The binder covers a surface of β-strands and loops on the antenna protein from Kyanoviridae. This surface combines an exposed strand edge, patches of aliphatic side chains and scattered charges.

Target sequence: MDATNGCEEFIRVIEGTYTNKKQAQSDPTGFIWAWIQWINLGDSKLQSRQWYHHDGEVYRERNFIVQKSNDNIILVNHTLEWKPVGCDIQWKVAHDGWKSEGSCTIGDLEVYYTGYLSKGQYRSWDRGFVNGKQVIGNTKSEFIFDRQYKKL

Starting binder, a 65-residue minibinder: MSIVDFLSGFNLEPFSSDTIDILIELVEEYMQSPEFSAADDAEKLKAYRIFRELKRIRRRRRRRQ

The predicted pose of the binder on its target:
């Protein structure tokens, strides 16, 4: 009867700092070198922060409430002021981790997302379209972020 | 749920000029909607700030051209 156990495991797996350094160095015209940090806020809450390597400026950040719905993990998307955004992210158990796929609509903006999470890797591909034209997101493929371990 | 809430948490500067133009139209449309008219003052201020920032970016880029 561990309904919350899956949420705790998901949080333990996703929290940490990741970079797509290998991807960006292998394909510098296709992928800017970026970082994502997943922060465990406690009480089944997460925060994500993304920044570019070259300037260290955060270009996206969000708060999430982590919920379980049947066998899935739902990241309920919020602003930093804890206002619901919509476009919640559903994660399903996969071969060696979790995967997500979905879409949402905000006015004329259509958002499509996919993701993958394993112990050492986080992948995401968020794309936004207006009238069939992509206006947000990488046009080539998903970002592949490798976990960074602390130096001591 | 609004385009303004979606854009909250983004740094707008890295977006392409085409994306900036489109986002301006989306925010402008929202600001003319019944949903915006019914929004509280904090939400309206957030919308105005995002709209001004998008237009500032567009203006700066057009002066460089």
């Amino acid at each position: 009867m561990d309904a919350t156990n899956g949420c705790e495991e998901f949080i333990r797996v996703i929290e940490g700092t990741y970079t797509n350094k290998k991807q960006a160095q292998s394909d510098p015209t296709g992928f800017i070198w970026a970082w994502i940090q997943w922060i465990n806020l406690g009480d089944s809450k997460l925060q994500s922060r993304q920044w570019y390597h070259h300037d260290g400026e955060v270009y996206r950040e969000r708060n999430f409430i982590v919920q379980k719905s049947n066998d899935n993990i739902i990241l309920v998307n919020h602003t930093l002021e804890w206002k619901p955004v919509g476009c919640d992210i559903q994660w399903k158990v996969a071969h060696d981790g979790w995967k997500s796929e979905g879409s949402c609509t905000i006015g004329d903006l259509e958002v499509y997302y996919t993701g993958y999470l394993s112990k050492g890797q986080y992948r995401s591909w968020d794309r936004g379209f207006v009238n069939g034209k992509q206006v947000i997101g990488n046009t080539k493929s998903e970002f592949i972020f490798d976990r960074q371990y602390k130096k001591l | 749920m609004s385009i303004v809430d979606f854009l909250s948490g983004f740094n707008l500067e890295p977006f392409s000029s085409d994306t900036i133009d489109i986002l301006i139209e989306l925010v402008e449309e929202y600001m003319q909607s019944p949903e915006f008219s019914a929004a509280d003052d904090a939400e309206k201020l957030k919308a105005y700030r995002i709209f001004r920032e998008l237009k500032r970016i567009r203006r700066r880029r057009r002066r460089r051209q």

All structures and binding changes described here are computed, and none is measured in the laboratory. Each design makes replacements in the parent, the best binder up to that point, and is compared with it.

## Design 1: F6→Y

Binder F6, in helix 1, rests against target V85, I106, L109 and V111, and its backbone hydrogen-bonds to R62. The F6→Y variant is predicted to gain affinity and becomes the parent. Tyrosine keeps the same contacts, which therefore do not explain the gain.

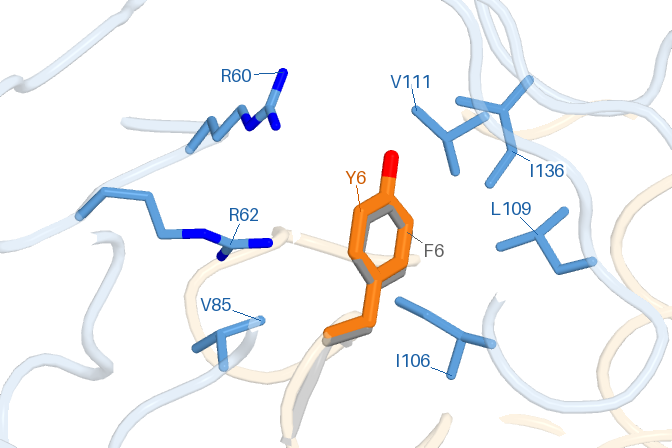
F6→Y near target V85, I106, L109 and V111, with the old side chain gray, the new one orange and target residues blue. These views use one predicted model apiece and draw its polar contacts as dashes; some don't hold up in repeat predictions, and the text doesn't count them.

## Design 2: Y6→F and I22→V

Binder Y6 sits on the aliphatic patch, while I22 in helix 2 touches target V130, K133 and V135. Should the binder carry both replacements, its affinity is expected to fall, so the parent stays. V22 no longer reaches K133, and binder I3 loses target L109. Undoing the tyrosine probably accounts for at least part of the decline.

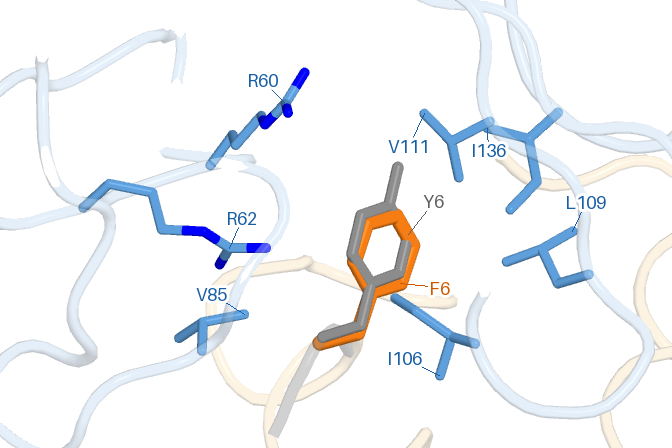
Y6→F near target R62, V85, I106, L109 and V111.

## Design 3: Y6→F and F10→K

The return to F6 is paired here with a replacement of binder F10, a loop residue lying against target R60. With both, the binder is expected to bind far less tightly, and neither is kept. No reliable bound structure emerges. Because the starting binder docks with F6, lysine is the likelier cause, perhaps through repulsion from R60.

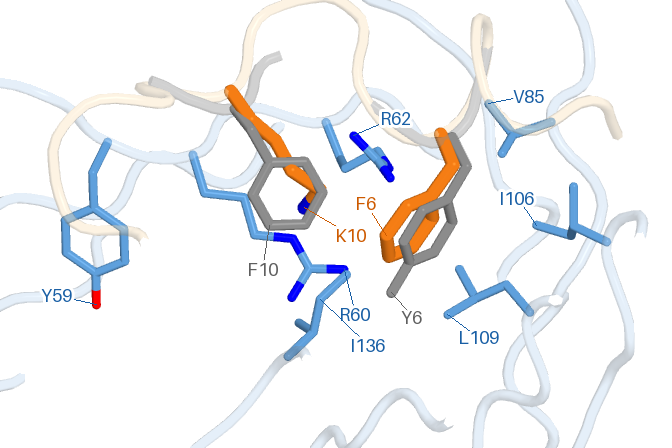
Y6→F and F10→K laid onto the parent's pose, near target R60, V85, I106 and L109.

## Design 4: G9→R

Binder G9, in the same loop, forms a backbone-to-backbone hydrogen bond with target E61. What is modeled here is G9→R, and it appears to impair binding severely, so glycine stays. The binder's position becomes uncertain. A large side chain may obstruct the close approach that backbone pairing requires.

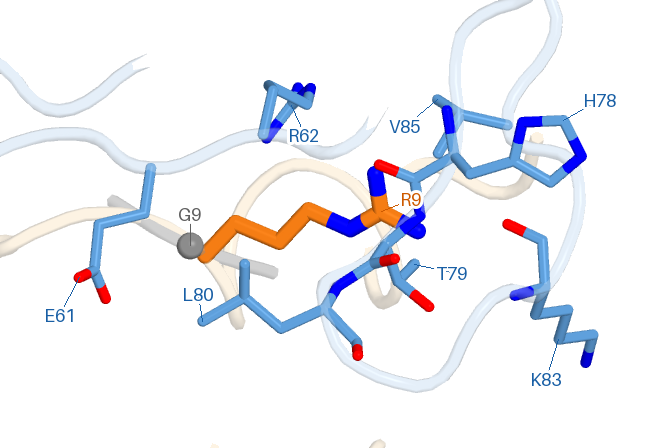
G9→R laid onto the parent's pose, near target E61, R62 and T79.

## Design 5: I22→W

Binder I22 lies against target V130, K133 and V135. I22→W greatly weakens predicted binding and is dropped. There is no dependable model of the complex, but tryptophan is plausibly too bulky for this part of the helix face.

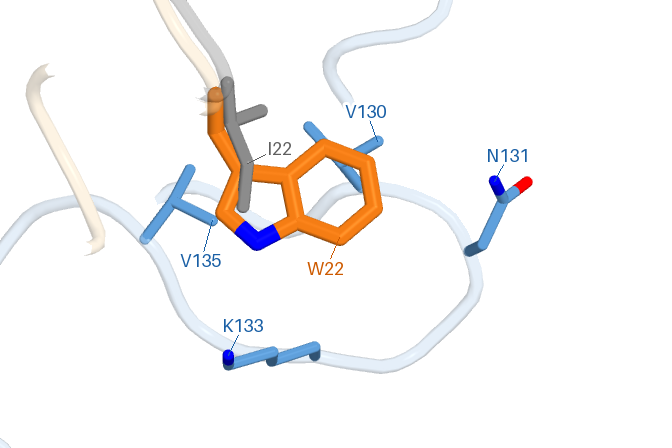
I22→W near target V130, K133 and V135.

## Design 6: G9→Y and I22→L

These replacements alter the binder glycine paired with target E61 and the isoleucine beside target V130, K133 and V135. Computed affinity decreases relative to the parent, which is retained. Y9 loses the backbone bond and only grazes target Y59, R60, E61 and T79. L22 loses K133, and binder D5 loses its salt bridge to target K83. Disrupted backbone pairing would fit design 4, although the leucine may also contribute.

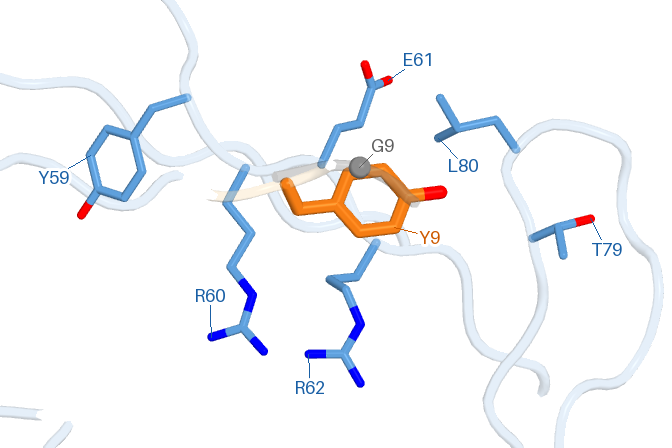
G9→Y near target Y59, R60, E61 and T79.

## Design 7: F10→Y and P14→K

In the binder's loop, F10 contacts target R60 and P14 contacts target Y52. This variant is predicted to gain affinity, and both replacements pass into the new parent.

Y10 keeps the R60 contact, adds a hydrogen bond to it and reaches target I136. K14 lies along target Y52, E57 and Y59 and forms salt bridges with D55 and E57, although binder D18 loses its bridge to target K133. Lysine seems well suited here, offering a hydrocarbon stem to the rings and a positive tip to the acids. The two contributions cannot be separated.

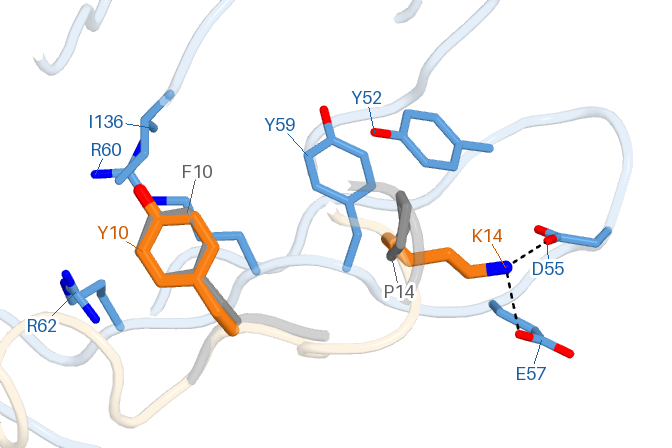
P14→K and F10→Y near target Y52, D55, E57, Y59 and R60.

## Design 8: I3→D and F15→D

Binder I3 in helix 1 touches target L109, and F15 in the loop brushes target I136. Should the binder carry both aspartates, its affinity is expected to fall sharply, so neither is adopted. The model finds no convincing placement for the binder. Each replacement puts a charge beside a hydrophobic residue, and either could be responsible.

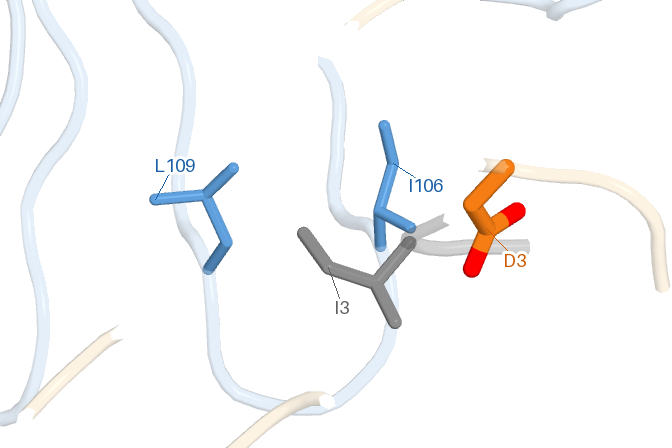
I3→D laid onto the parent's pose, near target I106 and L109.

## Design 9: K14→Q and D18→N

Binder K14 bridges to target D55 and E57, whereas D18 in helix 2 makes only marginal contact with target K133. With both neutralized, the binder is expected to bind less tightly, and the parent stands. Q14 hydrogen-bonds to the backbone of target Y59 but loses both salt bridges and the Y52 contact. Binder Y10 also loses its hydrogen bond to target R60. N18 remains marginal, which points to position 14 without isolating it.

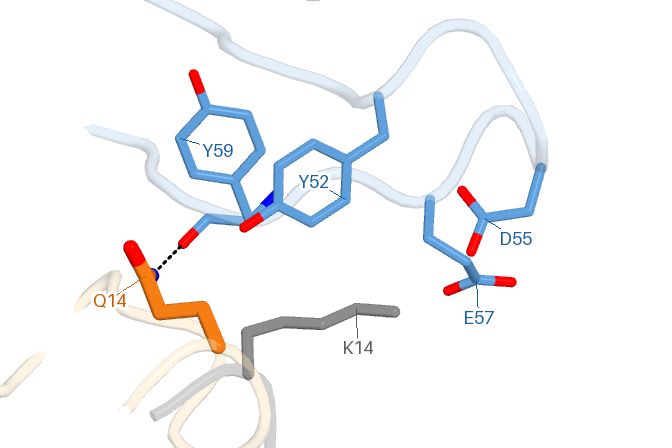
K14→Q near target Y52, D55, E57 and Y59.

## Design 10: I3→Y and Y10→D

Binder I3 touches target L109, while Y10 hydrogen-bonds to target R60 and contacts I136. The modeled pair of replacements appears to impair binding severely and is discarded. No trustworthy pose results, even though aspartate could in principle pair with R60. Loss of the ring at position 10, added bulk at position 3, or both may be the cause.

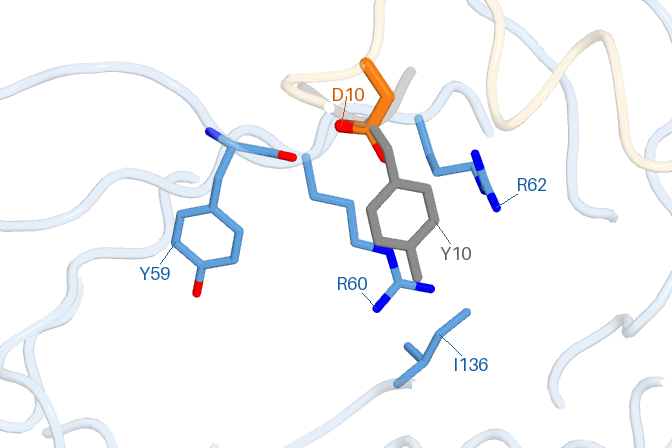
Y10→D laid onto the parent's pose, near target Y59, R60, R62 and I136.

## Design 11: L26→A and R59→A

Binder L26 in helix 2 touches target V130, and binder R59 in helix 4 has no persistent target contact. The replacements have little effect on predicted binding, and the parent is unchanged. A26 only skims V130, and A59 stays off the interface. Binder L23 and F15 gain contacts with target V135 and I136, respectively, perhaps offsetting a lost hydrogen bond from binder T19.

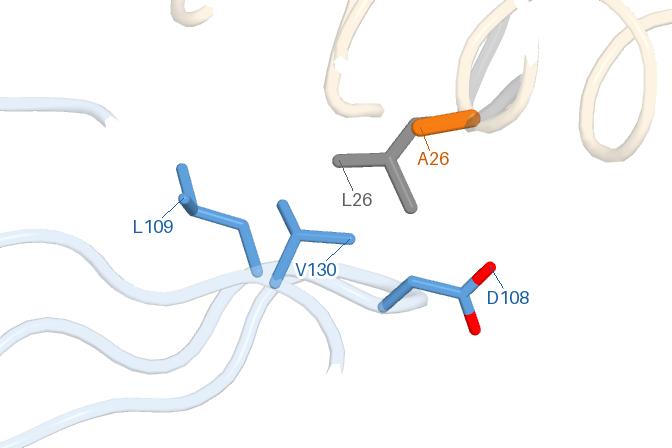
L26→A near target D108, L109 and V130.

## Design 12: L26→A

The binder leucine beside target V130 is now replaced alone. Computed affinity is maintained relative to the parent, and the replacement is not carried forward. Alanine still contacts V130, with much the same shifts at binder F15, T19 and L23. Leucine's extra bulk apparently contributes little.

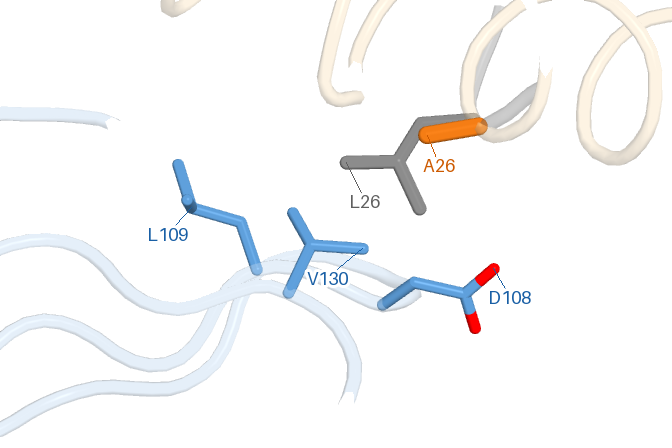
L26→A as a single replacement, near target D108, L109 and V130.

## Design 13: Y10→H and K46→N

Binder Y10 engages target R60 and I136, while K46 in helix 4 lies near the like charge of target K83. The variant is predicted to lose affinity and is set aside. H10 still touches R60 but loses the hydrogen bond and the I136 contact, and N46 has no lasting target contact. Since removing a repulsion would ordinarily help, the smaller ring is the more probable cause.

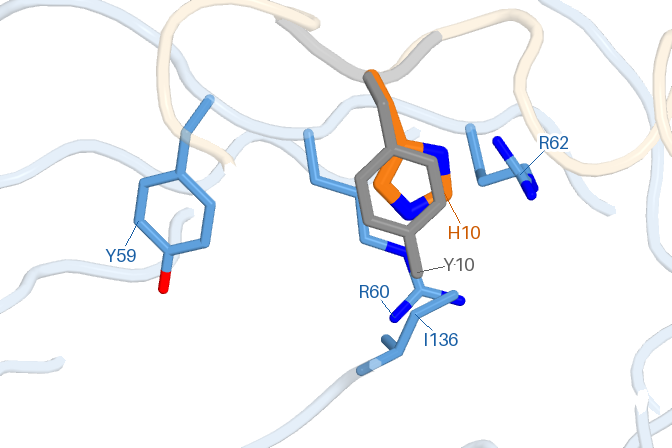
Y10→H near target Y59, R60, R62 and I136.

## Design 14: M1→T and I22→D

The binder's N-terminal M1 contacts target V85, G86 and I106, and I22 contacts target V130, K133 and V135. Should the binder carry both replacements, its affinity is expected to hold steady, so the parent remains. T1 trades its packing for a hydrogen bond to the V85 backbone. D22 loses V130 but forms a salt bridge with K133. These polar interactions may compensate for the lost hydrophobic contact.

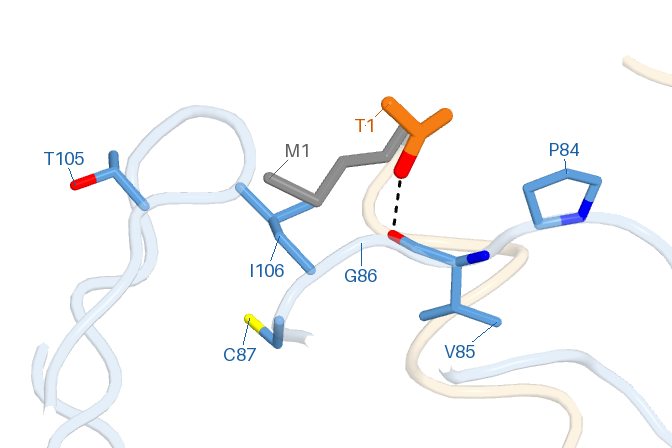
M1→T near target V85, G86 and I106.

## Design 15: T19→N

Binder T19 in helix 2 touches target V135 and hydrogen-bonds to its backbone. With T19→N, the binder is expected to bind about as tightly, and threonine is retained. Asparagine reproduces both interactions, suggesting that either small polar side chain can serve.

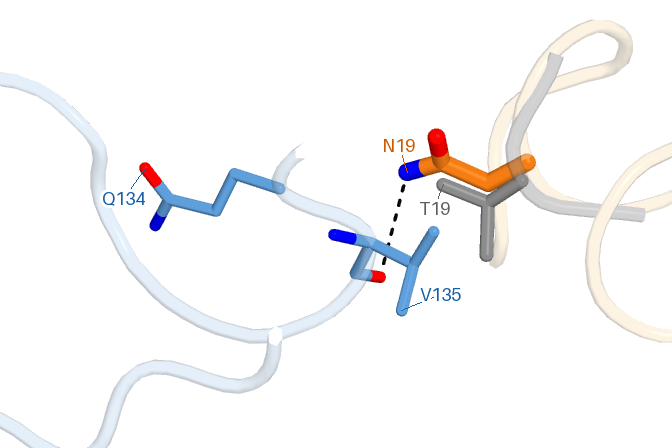
T19→N near target Q134 and V135.

## Design 16: L26→F

Binder L26 contacts target V130 in the parent. The model indicates that L26→F strongly impairs binding, and it is not kept. Phenylalanine touches target G107, D108 and L109 as well as V130, so lost contact does not explain the result. Given the tolerance for alanine, the ring may crowd this target loop.

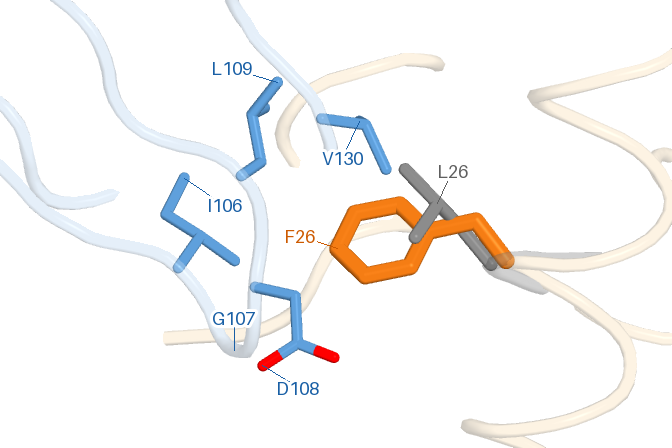
L26→F near target G107, D108, L109 and V130.

## Design 17: D5→Q and E29→K

Binder D5 in helix 1 forms a salt bridge with target K83, while E29 in helix 2 sits near the like charge of target D108. Together the replacements improve predicted binding, and this design becomes the parent.

K29 now forms a salt bridge with D108. Q5 gives up the bridge to K83 but touches both it and target T79. In helix 4, binder E43 loses its bridge to K83 as K46 gains one with target E81. Turning repulsion into attraction at D108 is a plausible reason for the gain, though neither replacement is tested alone.

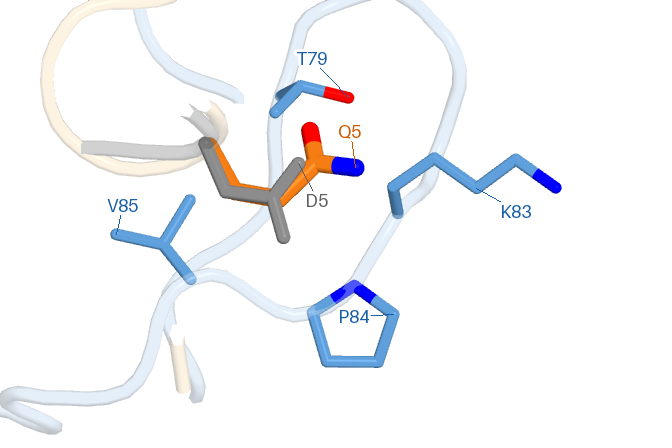
D5→Q near target T79, K83, P84 and V85.

## Design 18: Y48→R

Binder Y48 in helix 4 makes no persistent contact with the target. Computed affinity following Y48→R is essentially that of the parent, which stays. Arginine also remains clear of the target, consistent with a position outside the interface.

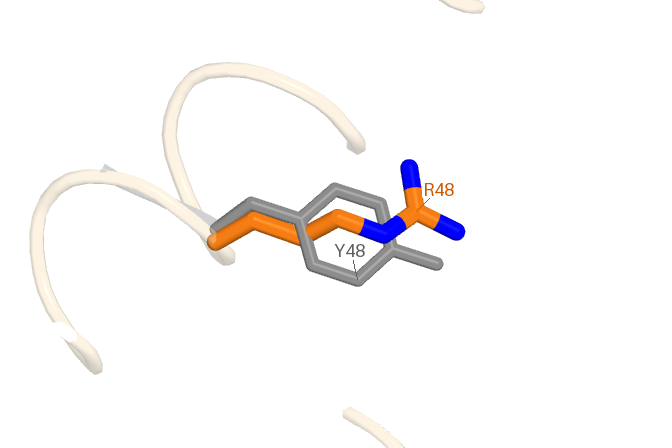
Y48→R, with no target residue close enough to be drawn.

## The final binder

The best binder overall is design 17, which carries D5→Q, F6→Y, F10→Y, P14→K and E29→K. Its predicted binding is far better than that of the starting binder, and its interface is modeled with confidence.

Final sequence: MSIVQYLSGYNLEKFSSDTIDILIELVEKYMQSPEFSAADDAEKLKAYRIFRELKRIRRRRRRRQ

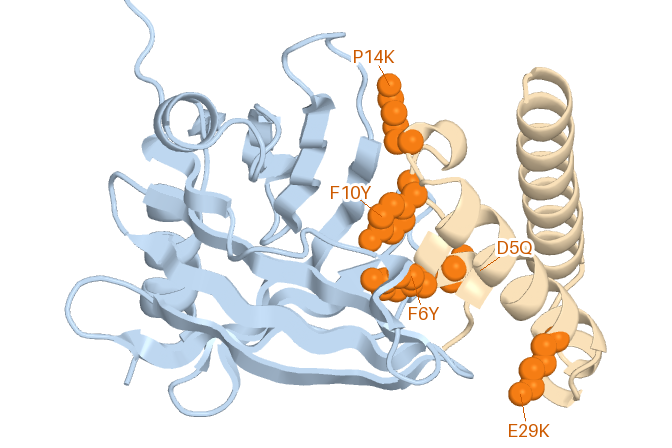
The final complex, with the target pale blue, the binder pale orange and the side chains that differ from the start as orange spheres.

## What the target favors

The predictions favor an interface built on helix 1, the following loop and helix 2. Binder Y6, supported by M1 and I3, covers the target's V85, I106, L109 and V111 patch, where tyrosine does better than phenylalanine. The backbones of binder residues 6, 8, 9 and 11 hydrogen-bond to the target strand from Y59 to R62, with glycine preferred at position 9. Position 10 appears to need a large aromatic ring against target R60, ideally one that can also hydrogen-bond.

The favored designs place lysine at binder position 14, facing target D55 and E57, and at position 29, facing target D108. The latter comes together with glutamine at position 5. On helix 2, a small hydrogen-bonding side chain suits position 19. Isoleucine serves at position 22, as does aspartate alongside T1, and position 26 accepts leucine or alanine.

The predictions argue against large side chains at position 9, bulky rings at positions 22 and 26, and charged residues at position 10. Changes to I3 and acidic residues at position 15 also warrant caution, although these are tested only alongside other replacements.